The site on this target, an HTH cro/C1-type domain-containing protein, posed a problem of mixed chemistry. An exposed phenylalanine lay among arginines, glutamates and aspartates, so that a binder faced a nonpolar ring and closely spaced charges of both signs on the same small surface.

Target sequence: MSTTPGTALDNQLRRLRFEHGEMTQDALARAVGITRQTIVALEGGRYAPSLELAMRIADVFGRRVDEVFYWRNGSPPPPKI

Starting binder, a nanobody (VHH): QVQLQESGGGLVQAGGSLRLSCAASGNTSSIVIMGWYRQAPGKEREFVAGIDSRRTFYADSVKGRFTISRDNAKNTVYLQMNSLKPEDTAVYYCAAEARGENPGYWGQGTQVTVSS

The two are predicted to dock like this:
Amino acid sequence: MSTTPGTALDNQLRRLRFEHGEMTQDALARAVGITRQTIVALEGGRYAPSLELAMRIADVFGRRVDEVFYWRNGSPPPPKI
Amino acid sequence: QVQLQESGGGLVQAGGSLRLSCAASGNTSSIVIMGWYRQAPGKEREFVAGIDSRRTFYADSVKGRFTISRDNAKNTVYLQMNSLKPEDTAVYYCAAEARGENPGYWGQGTQVTVSS
Repeated sequence: MSTTPGTALDNQLRRLRFEHGEMTQDALARAVGITRQTIVALEGGRYAPSLELAMRIADVFGRRVDEVFYWRNGSPPPPKI
Repeated sequence: QVQLQESGGGLVQAGGSLRLSCAASGNTSSIVIMGWYRQAPGKEREFVAGIDSRRTFYADSVKGRFTISRDNAKNTVYLQMNSLKPEDTAVYYCAAEARGENPGYWGQGTQVTVSS
């Protein structure tokens, strides 16, 4: 009923935007070629980005991908089969 | 709407300490991150420190000397600045992001001057 996290990944998007002049979600979205709604969903942990999108976002901030997207609890959950 | 008011700036000798405060008012339940920027004469405004519901983070130039904290009951964030250097001289601005709002919010700034 209430939303559950759609991904085991956490992220630093809000903090990185704040560090970069209070960059808006819309500005980040434009920089990487997606919608603001997609940035909102990524920040909220609703799903994982594709690897390419994650790399593009990391490039905006001059960071490695694992500094931007990482396992919520420090390690991956057991894989599902 | 959110309003931010800084206080605590002033003149201090190198090696000294100051504590800045930023009180938030208005629709404060929507605030998701708060922090501090500073701007020295002739330089661009630069990030100093931030705090959200889970973590604090700092610019490299202030790590180990500055500490950000928050009093949720007062909707106030603090910046404890220790071991101050002349290069810390700047106008310090409180900044906040509120959920669903663009652009973010900025205070009016408070002057910090560190003398030799």

All structures and outcomes were computed, and statements about binding describe the predicted quality of the interface, with no experiment behind them. Residues were numbered sequentially along each chain, not by an antibody scheme. Every substitution was made in the binder, and each mutant was compared with the baseline, the best design up to that point.

## Mutant 1: N102→D

For the N102→D mutant, predicted affinity for the target rose relative to the starting design. In CDR3, the asparagine had rested against target T24. The aspartate kept that contact, extended it to target Q25 and R36, hydrogen-bonded to the backbone of target Q25 and D26, and formed a salt bridge with R36. Elsewhere, binder Y37 gained a hydrogen bond to the backbone of target E22, while binder A95 lost its contact with that residue.

A carboxylate is well suited to the exposed backbone amides at the start of a helix, especially with an arginine alongside, which probably explained the gain. This mutant became the baseline.

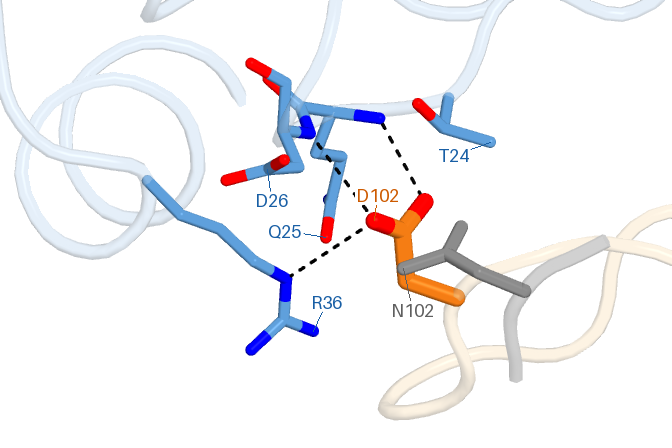
N102→D, with the old side chain in gray, the new one in orange, and target T24, Q25, D26 and R36 in blue. Throughout, dashed lines are the polar contacts of just the one model drawn; the text counts only contacts that most of the models share.

## Mutant 2: A96→K

When A96→K was applied to the binder, predicted binding went down sharply. Both side chains at this CDR3 position only grazed target F18 and E22, and the changes appeared further along the loop. Binder R99 came near the like charge of target R14, and binder D102 lost its contacts with target T24 and Q25, including the hydrogen bond to the Q25 backbone. The long lysine may have disturbed the set of CDR3. The baseline was retained.

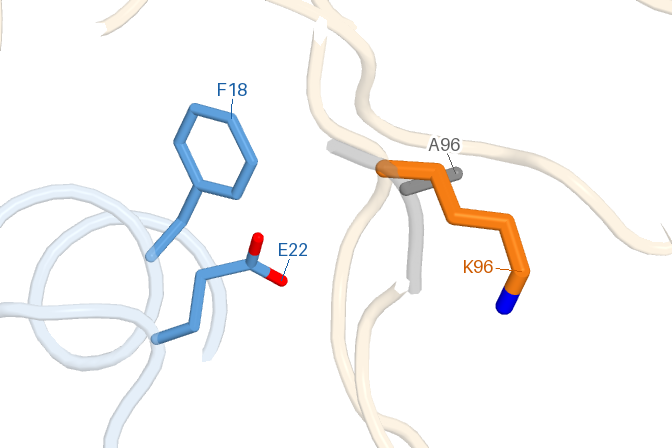
A96→K beside target F18 and E22.

## Mutant 3: M34→K

Adding M34→K to the binder was predicted to make binding far weaker. The CDR1 methionine had made only marginal contact with target F18, and the mutant could not be placed reliably on the target, leaving no new contacts to interpret. This position usually points into the nanobody core, where a charged lysine would plausibly destabilize the fold. M34 was kept.

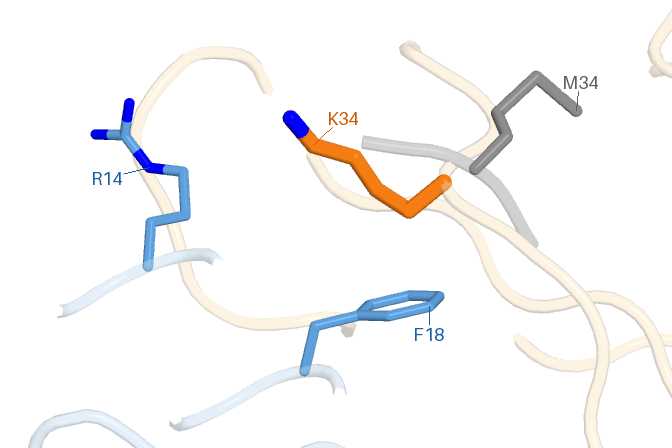
M34→K laid onto the baseline pose, with target R14 and F18.

## Mutant 4: G35→Y, R54→K and G104→N

What G35→Y, R54→K and G104→N together produced was much weaker predicted binding. In the baseline, G35 of CDR1 had lain at the edge of target F18, R54 of CDR2 had formed a salt bridge with target D10, and G104 of CDR3 had brushed target E22. No dependable binding geometry emerged for the mutant. A tyrosine in place of glycine could have crowded the space occupied by the target's ring, but the substitutions were not tested separately. None was carried forward.

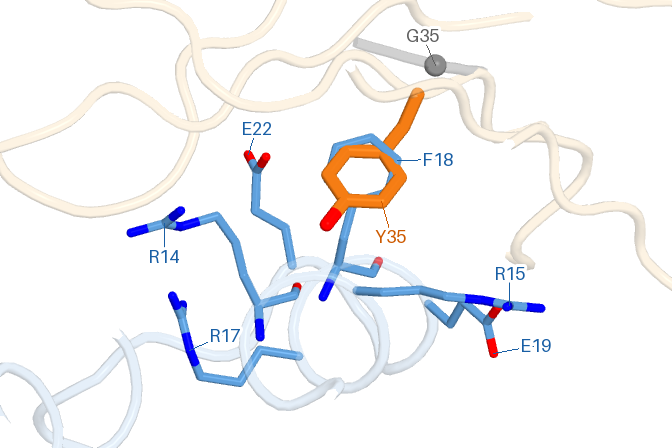
G35→Y superimposed on the baseline pose, with target R14, R15, R17, F18, E19 and E22.

## Mutant 5: V32→L

The binder with V32→L was expected to bind the target about as avidly as the baseline. Valine and leucine at this CDR1 position both lay against target R14, and the extra carbon reached no new partner. Either aliphatic side chain apparently sufficed beside the arginine, and the baseline was unchanged.

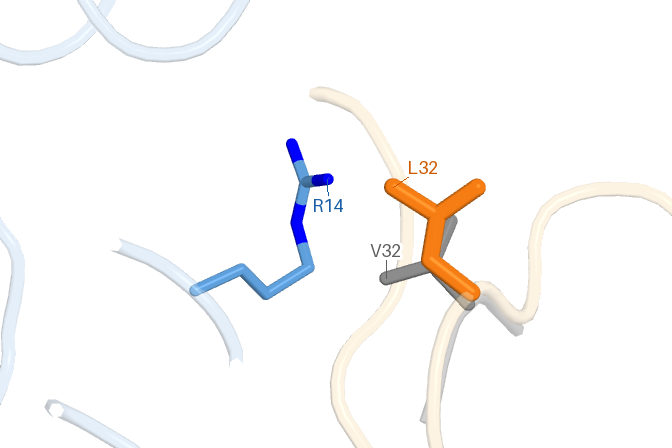
V32→L next to target R14.

## Mutant 6: Y105→G

For the Y105→G mutant, computed affinity fell relative to the baseline. The backbone of this CDR3 tyrosine had hydrogen-bonded to target E22, whereas the glycine scarcely reached it. Binder Y37 also lost its bond to the E22 backbone, and binder D102 came away from target T24, although binder E97 no longer sat near the like charge of target E43. Glycine's flexibility may have loosened the base of the loop. The substitution was dropped.

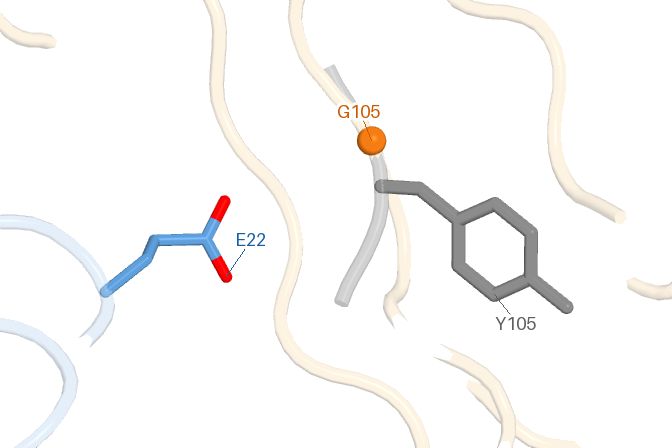
Y105→G near target E22.

## Mutant 7: G100→W

When G100→W was applied, predicted binding stayed essentially flat. The CDR3 glycine had made glancing contact with target R36, and the tryptophan settled against target V40. Binder E97 gained contact with target E22, but the backbone of binder Y105 lost its hydrogen bond to that residue. The new nonpolar contact may have been offset by this loss, or been too peripheral to matter. G100 was kept.

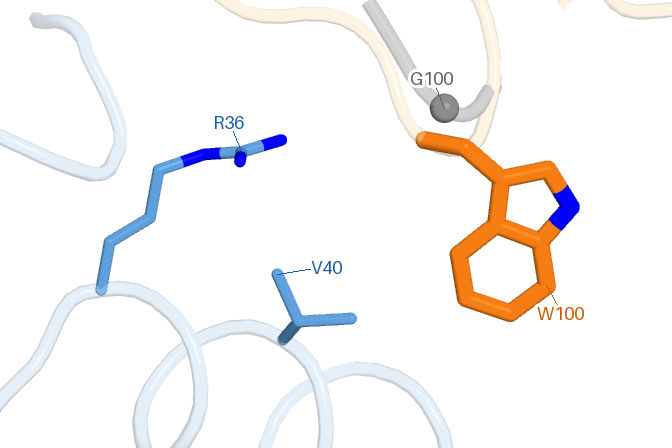
G100→W with target R36 and V40.

## Mutant 8: E97→M, E101→D and P103→E

Adding E97→M, E101→D and P103→E, all in CDR3, was predicted to make binding tighter. Binder E97 had leaned on target R14 and formed a salt bridge with target R17, but had also sat near the negative charge of target E43. The methionine instead nestled against target R17, F18 and E22. Position 101 went from slight contact with target R36 to no consistent contact, and position 103 remained at the fringe of target T24. Binder Y37 lost its hydrogen bond to the backbone of target E22.

A flexible nonpolar chain may have suited this patch better than a carboxylate caught between opposite charges. The contacts thus pointed to M97, although no mutant isolated its effect. All three substitutions entered the baseline.

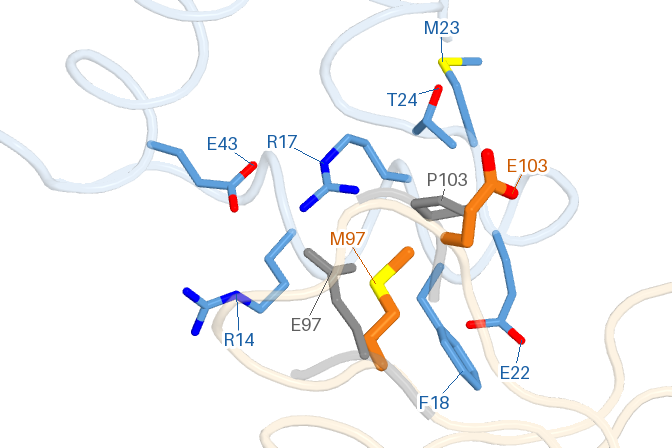
E97→M and P103→E among target R14, R17, F18, E22, T24 and E43.

## Mutant 9: M34→D, G50→F and D102→N

What M34→D, G50→F and D102→N produced was far weaker modelled binding. M34 in CDR1 and G50 in CDR2 had both bordered target F18, while D102 had engaged target T24, Q25, D26 and R36. The mutant gave no trustworthy complex. It placed a charge at a probable core position, added a bulky ring near target F18 and reversed the favorable substitution of mutant 1, any of which could have contributed. The baseline stood.

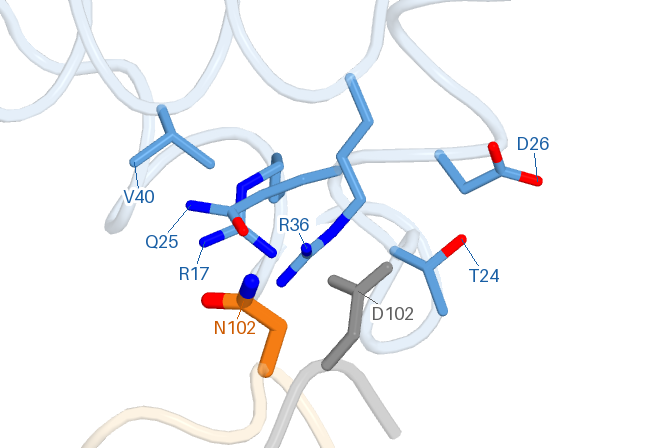
D102→N overlaid on the baseline pose, with target T24, Q25, D26 and R36.

## Mutant 10: I33→V

The binder with I33→V was predicted to bind less avidly than the baseline. Both side chains at this CDR1 position met target R14 and F18, so the identity of the partners did not explain the decline. Valine is one carbon smaller and may have filled the space against the ring less completely. I33 was retained.

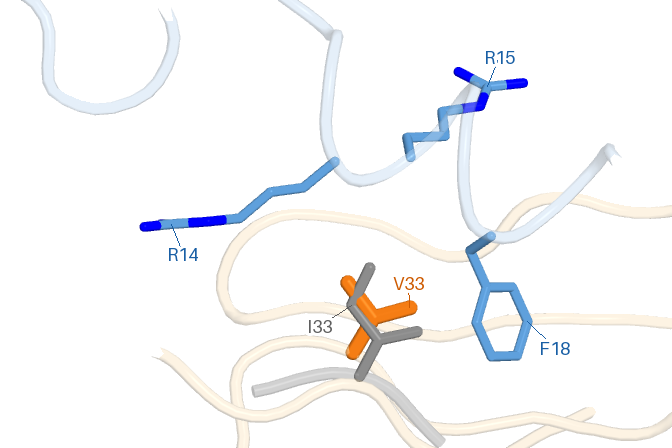
I33→V beside target R14, R15 and F18.

## Mutant 11: G50→K, R55→D and A96→P

For the mutant combining G50→K, R55→D and A96→P, predicted affinity fell steeply. In CDR2, G50 had skirted target F18, and R55 had hydrogen-bonded to target Q12 while lying close to target R15. In CDR3, A96 had lightly touched target F18 and E22. The mutant's placement was too uncertain for contacts to be assigned. Lysine may have crowded the ring, or proline may have distorted the strand leading into CDR3, but the effects could not be separated. All three substitutions were discarded.

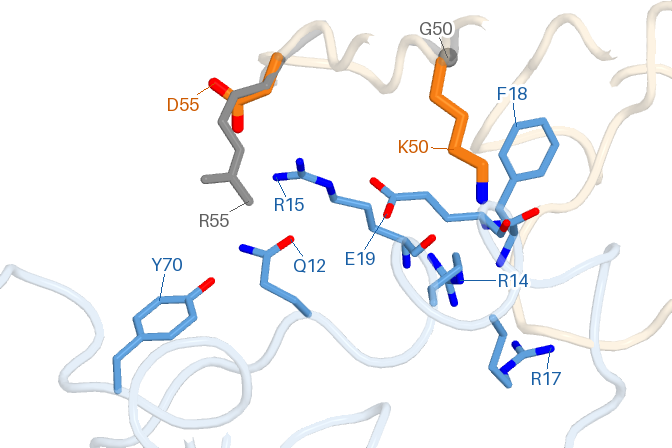
R55→D and G50→K laid onto the baseline pose, with target Q12, R15, F18, E19 and Y70.

## Mutant 12: R55→G

When R55→G was applied to the binder, predicted binding went up. Removing the CDR2 arginine cost its hydrogen bond to target Q12, but also took a positive charge away from target R15, which the glycine only skimmed. Binder D52 now lay against R15 and formed a salt bridge with it, and binder I33 gained contact with it too. Relief of repulsion and crowding probably let the target arginine reach an acidic partner that the binder already carried. This mutant became the baseline.

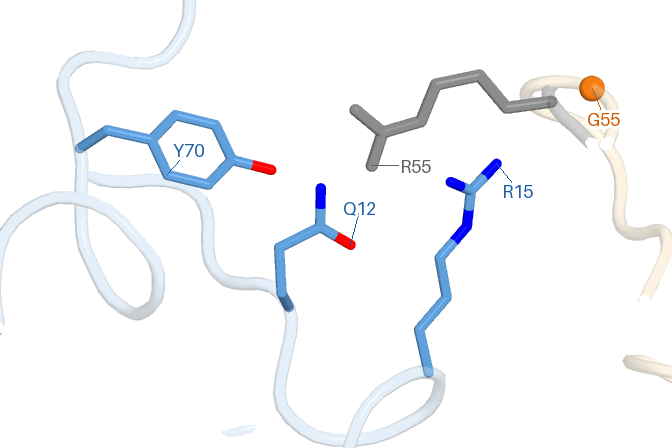
R55→G with target Q12, R15 and Y70.

## Mutant 13: V32→L

Adding V32→L to the updated baseline was expected to make binding little different. Leucine again took over valine's contact with target R14, and this time the neighboring binder I33 lost touch with target R15. As in mutant 5, the position seemed to tolerate the larger side chain without benefiting from it. V32 was kept.

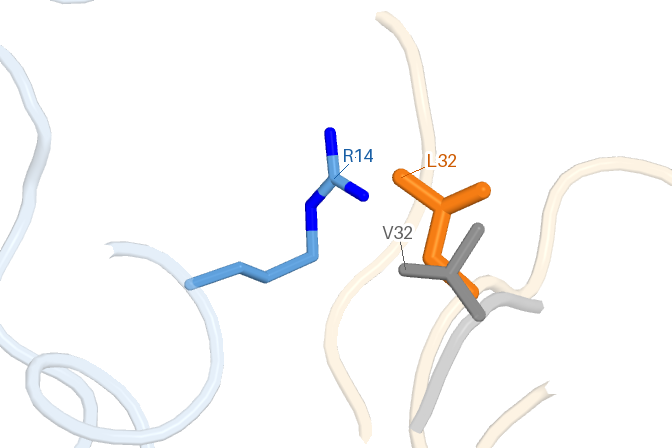
V32→L alongside target R14.

## Mutant 14: A95→I

What A95→I produced was much weaker computed binding. The alanine, at the start of CDR3, had sat against target F18. Isoleucine kept that contact and also reached target E22, while binder M97 gained contact with target R14. These additions did not account for the large decline. One possibility was that a branched side chain overfilled a space suited to a methyl group, touching more of the target while fitting it less well. The baseline was unchanged.

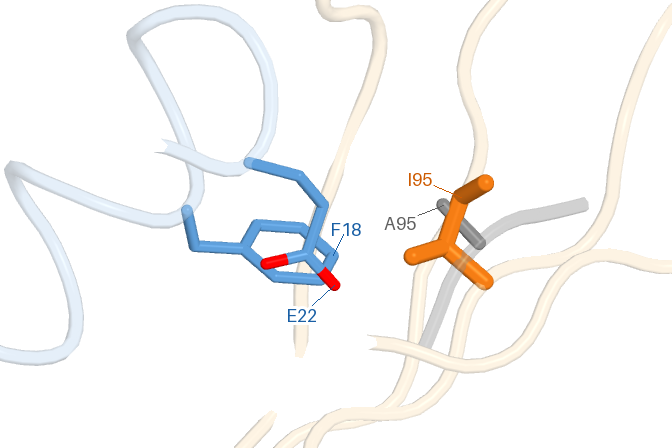
A95→I next to target F18 and E22.

## Mutant 15: A98→V

The binder with A98→V was predicted to bind about as avidly as the baseline. Neither residue at this CDR3 position made lasting contact with the target, so the added bulk presumably fell outside the interface. The substitution was not adopted.

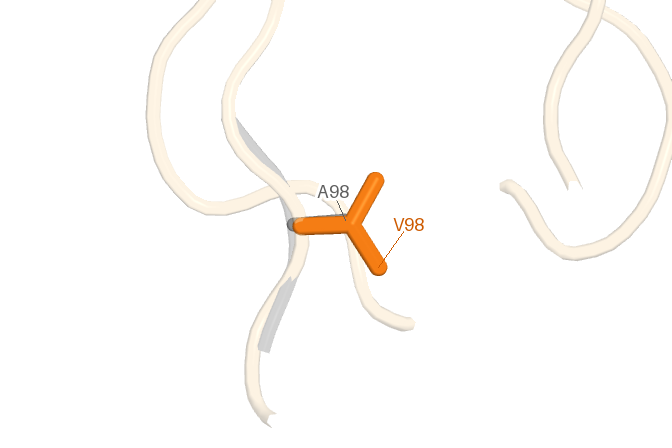
A98→V, with no target residue close enough to be drawn.

## Mutant 16: T56→P

For the T56→P mutant, modelled affinity stayed roughly level with the baseline. Threonine and proline at this CDR2 position both made only slight contact with target R15, although the backbone of binder G55 gained a hydrogen bond to that arginine. The loop appeared to accommodate proline's rigidity, but the new bond brought no clear advantage. T56 was retained.

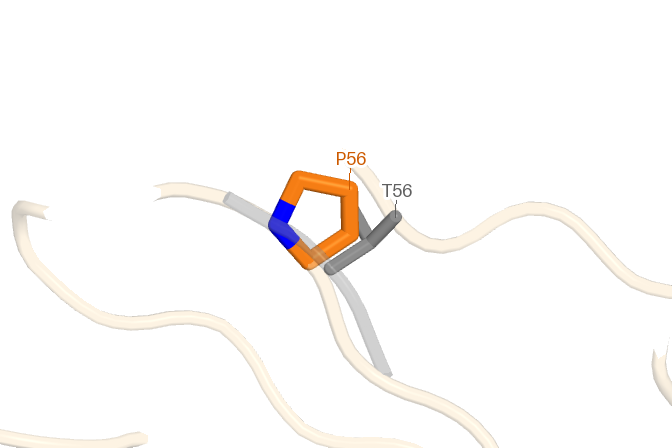
T56→P near target R15.

## Mutant 17: I33→Q

When I33→Q was applied, predicted binding went down markedly. The CDR1 isoleucine had fitted against target R14, R15 and F18. Glutamine still met R14 and F18 but lost R15, and binder D52 also ceased to pack against that arginine. A polar amide was probably a poor cover for the aromatic ring. Together with mutant 10, this suggested that both the size and the nonpolar character of isoleucine mattered. I33 was kept.

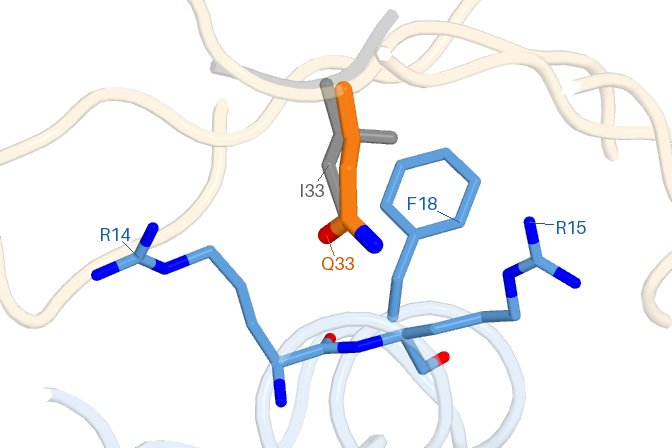
I33→Q with target R14, R15 and F18.

## The final design

The best design overall was mutant 12, which carried R55→G, E97→M, E101→D, N102→D and P103→E. It was predicted to bind far better than the starting nanobody, and its interface was modelled with confidence.

Final sequence: QVQLQESGGGLVQAGGSLRLSCAASGNTSSIVIMGWYRQAPGKEREFVAGIDSRGTFYADSVKGRFTISRDNAKNTVYLQMNSLKPEDTAVYYCAAMARGDDEGYWGQGTQVTVSS

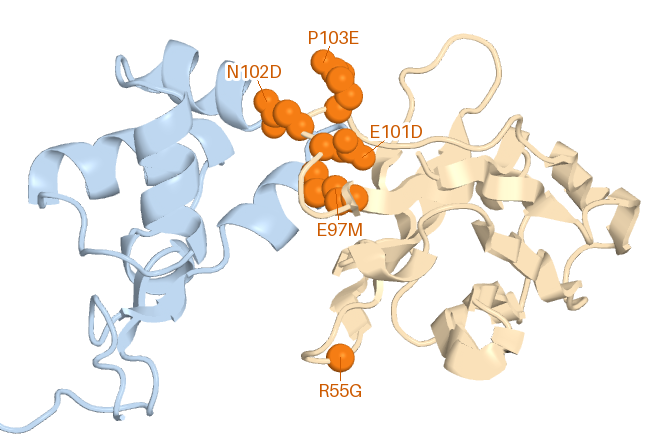
The whole final complex, with the target in pale blue, the binder in pale orange, and side chains that differ from the start as orange spheres.

## What the predictions favored

The predictions favored a close, nonpolar enclosure of target F18, formed by binder I33, F47, F57, A95 and M97. Isoleucine was preferred at 33 and the small alanine at 95, while the support for methionine at 97 came from a combined mutant. Around this center, binder Y37 hydrogen-bonded to the backbone of target F18, E19 and G21, and binder W106 lay against target E22, although neither was varied. Valine or leucine at 32 served equally against target R14.

At the rim, the favored designs matched the local charge. Aspartate at binder position 102 engaged target R36 and the backbone of target Q25 and D26. Glycine in place of arginine at 55 left binder D52 to pair with target R15. Binder R54 remained near that same positive charge, but hydrogen-bonded to target Q12, Y70 and the N11 backbone.

The predictions disfavored a smaller or polar residue at binder position 33, branched bulk at 95, lysine at 34 or 96, and glycine at 105. Large side chains at 35 and 50 also warranted caution, though they appeared only in combined mutants. Extra bulk at 98 or 100 and proline at 56 were tolerated without predicted gain.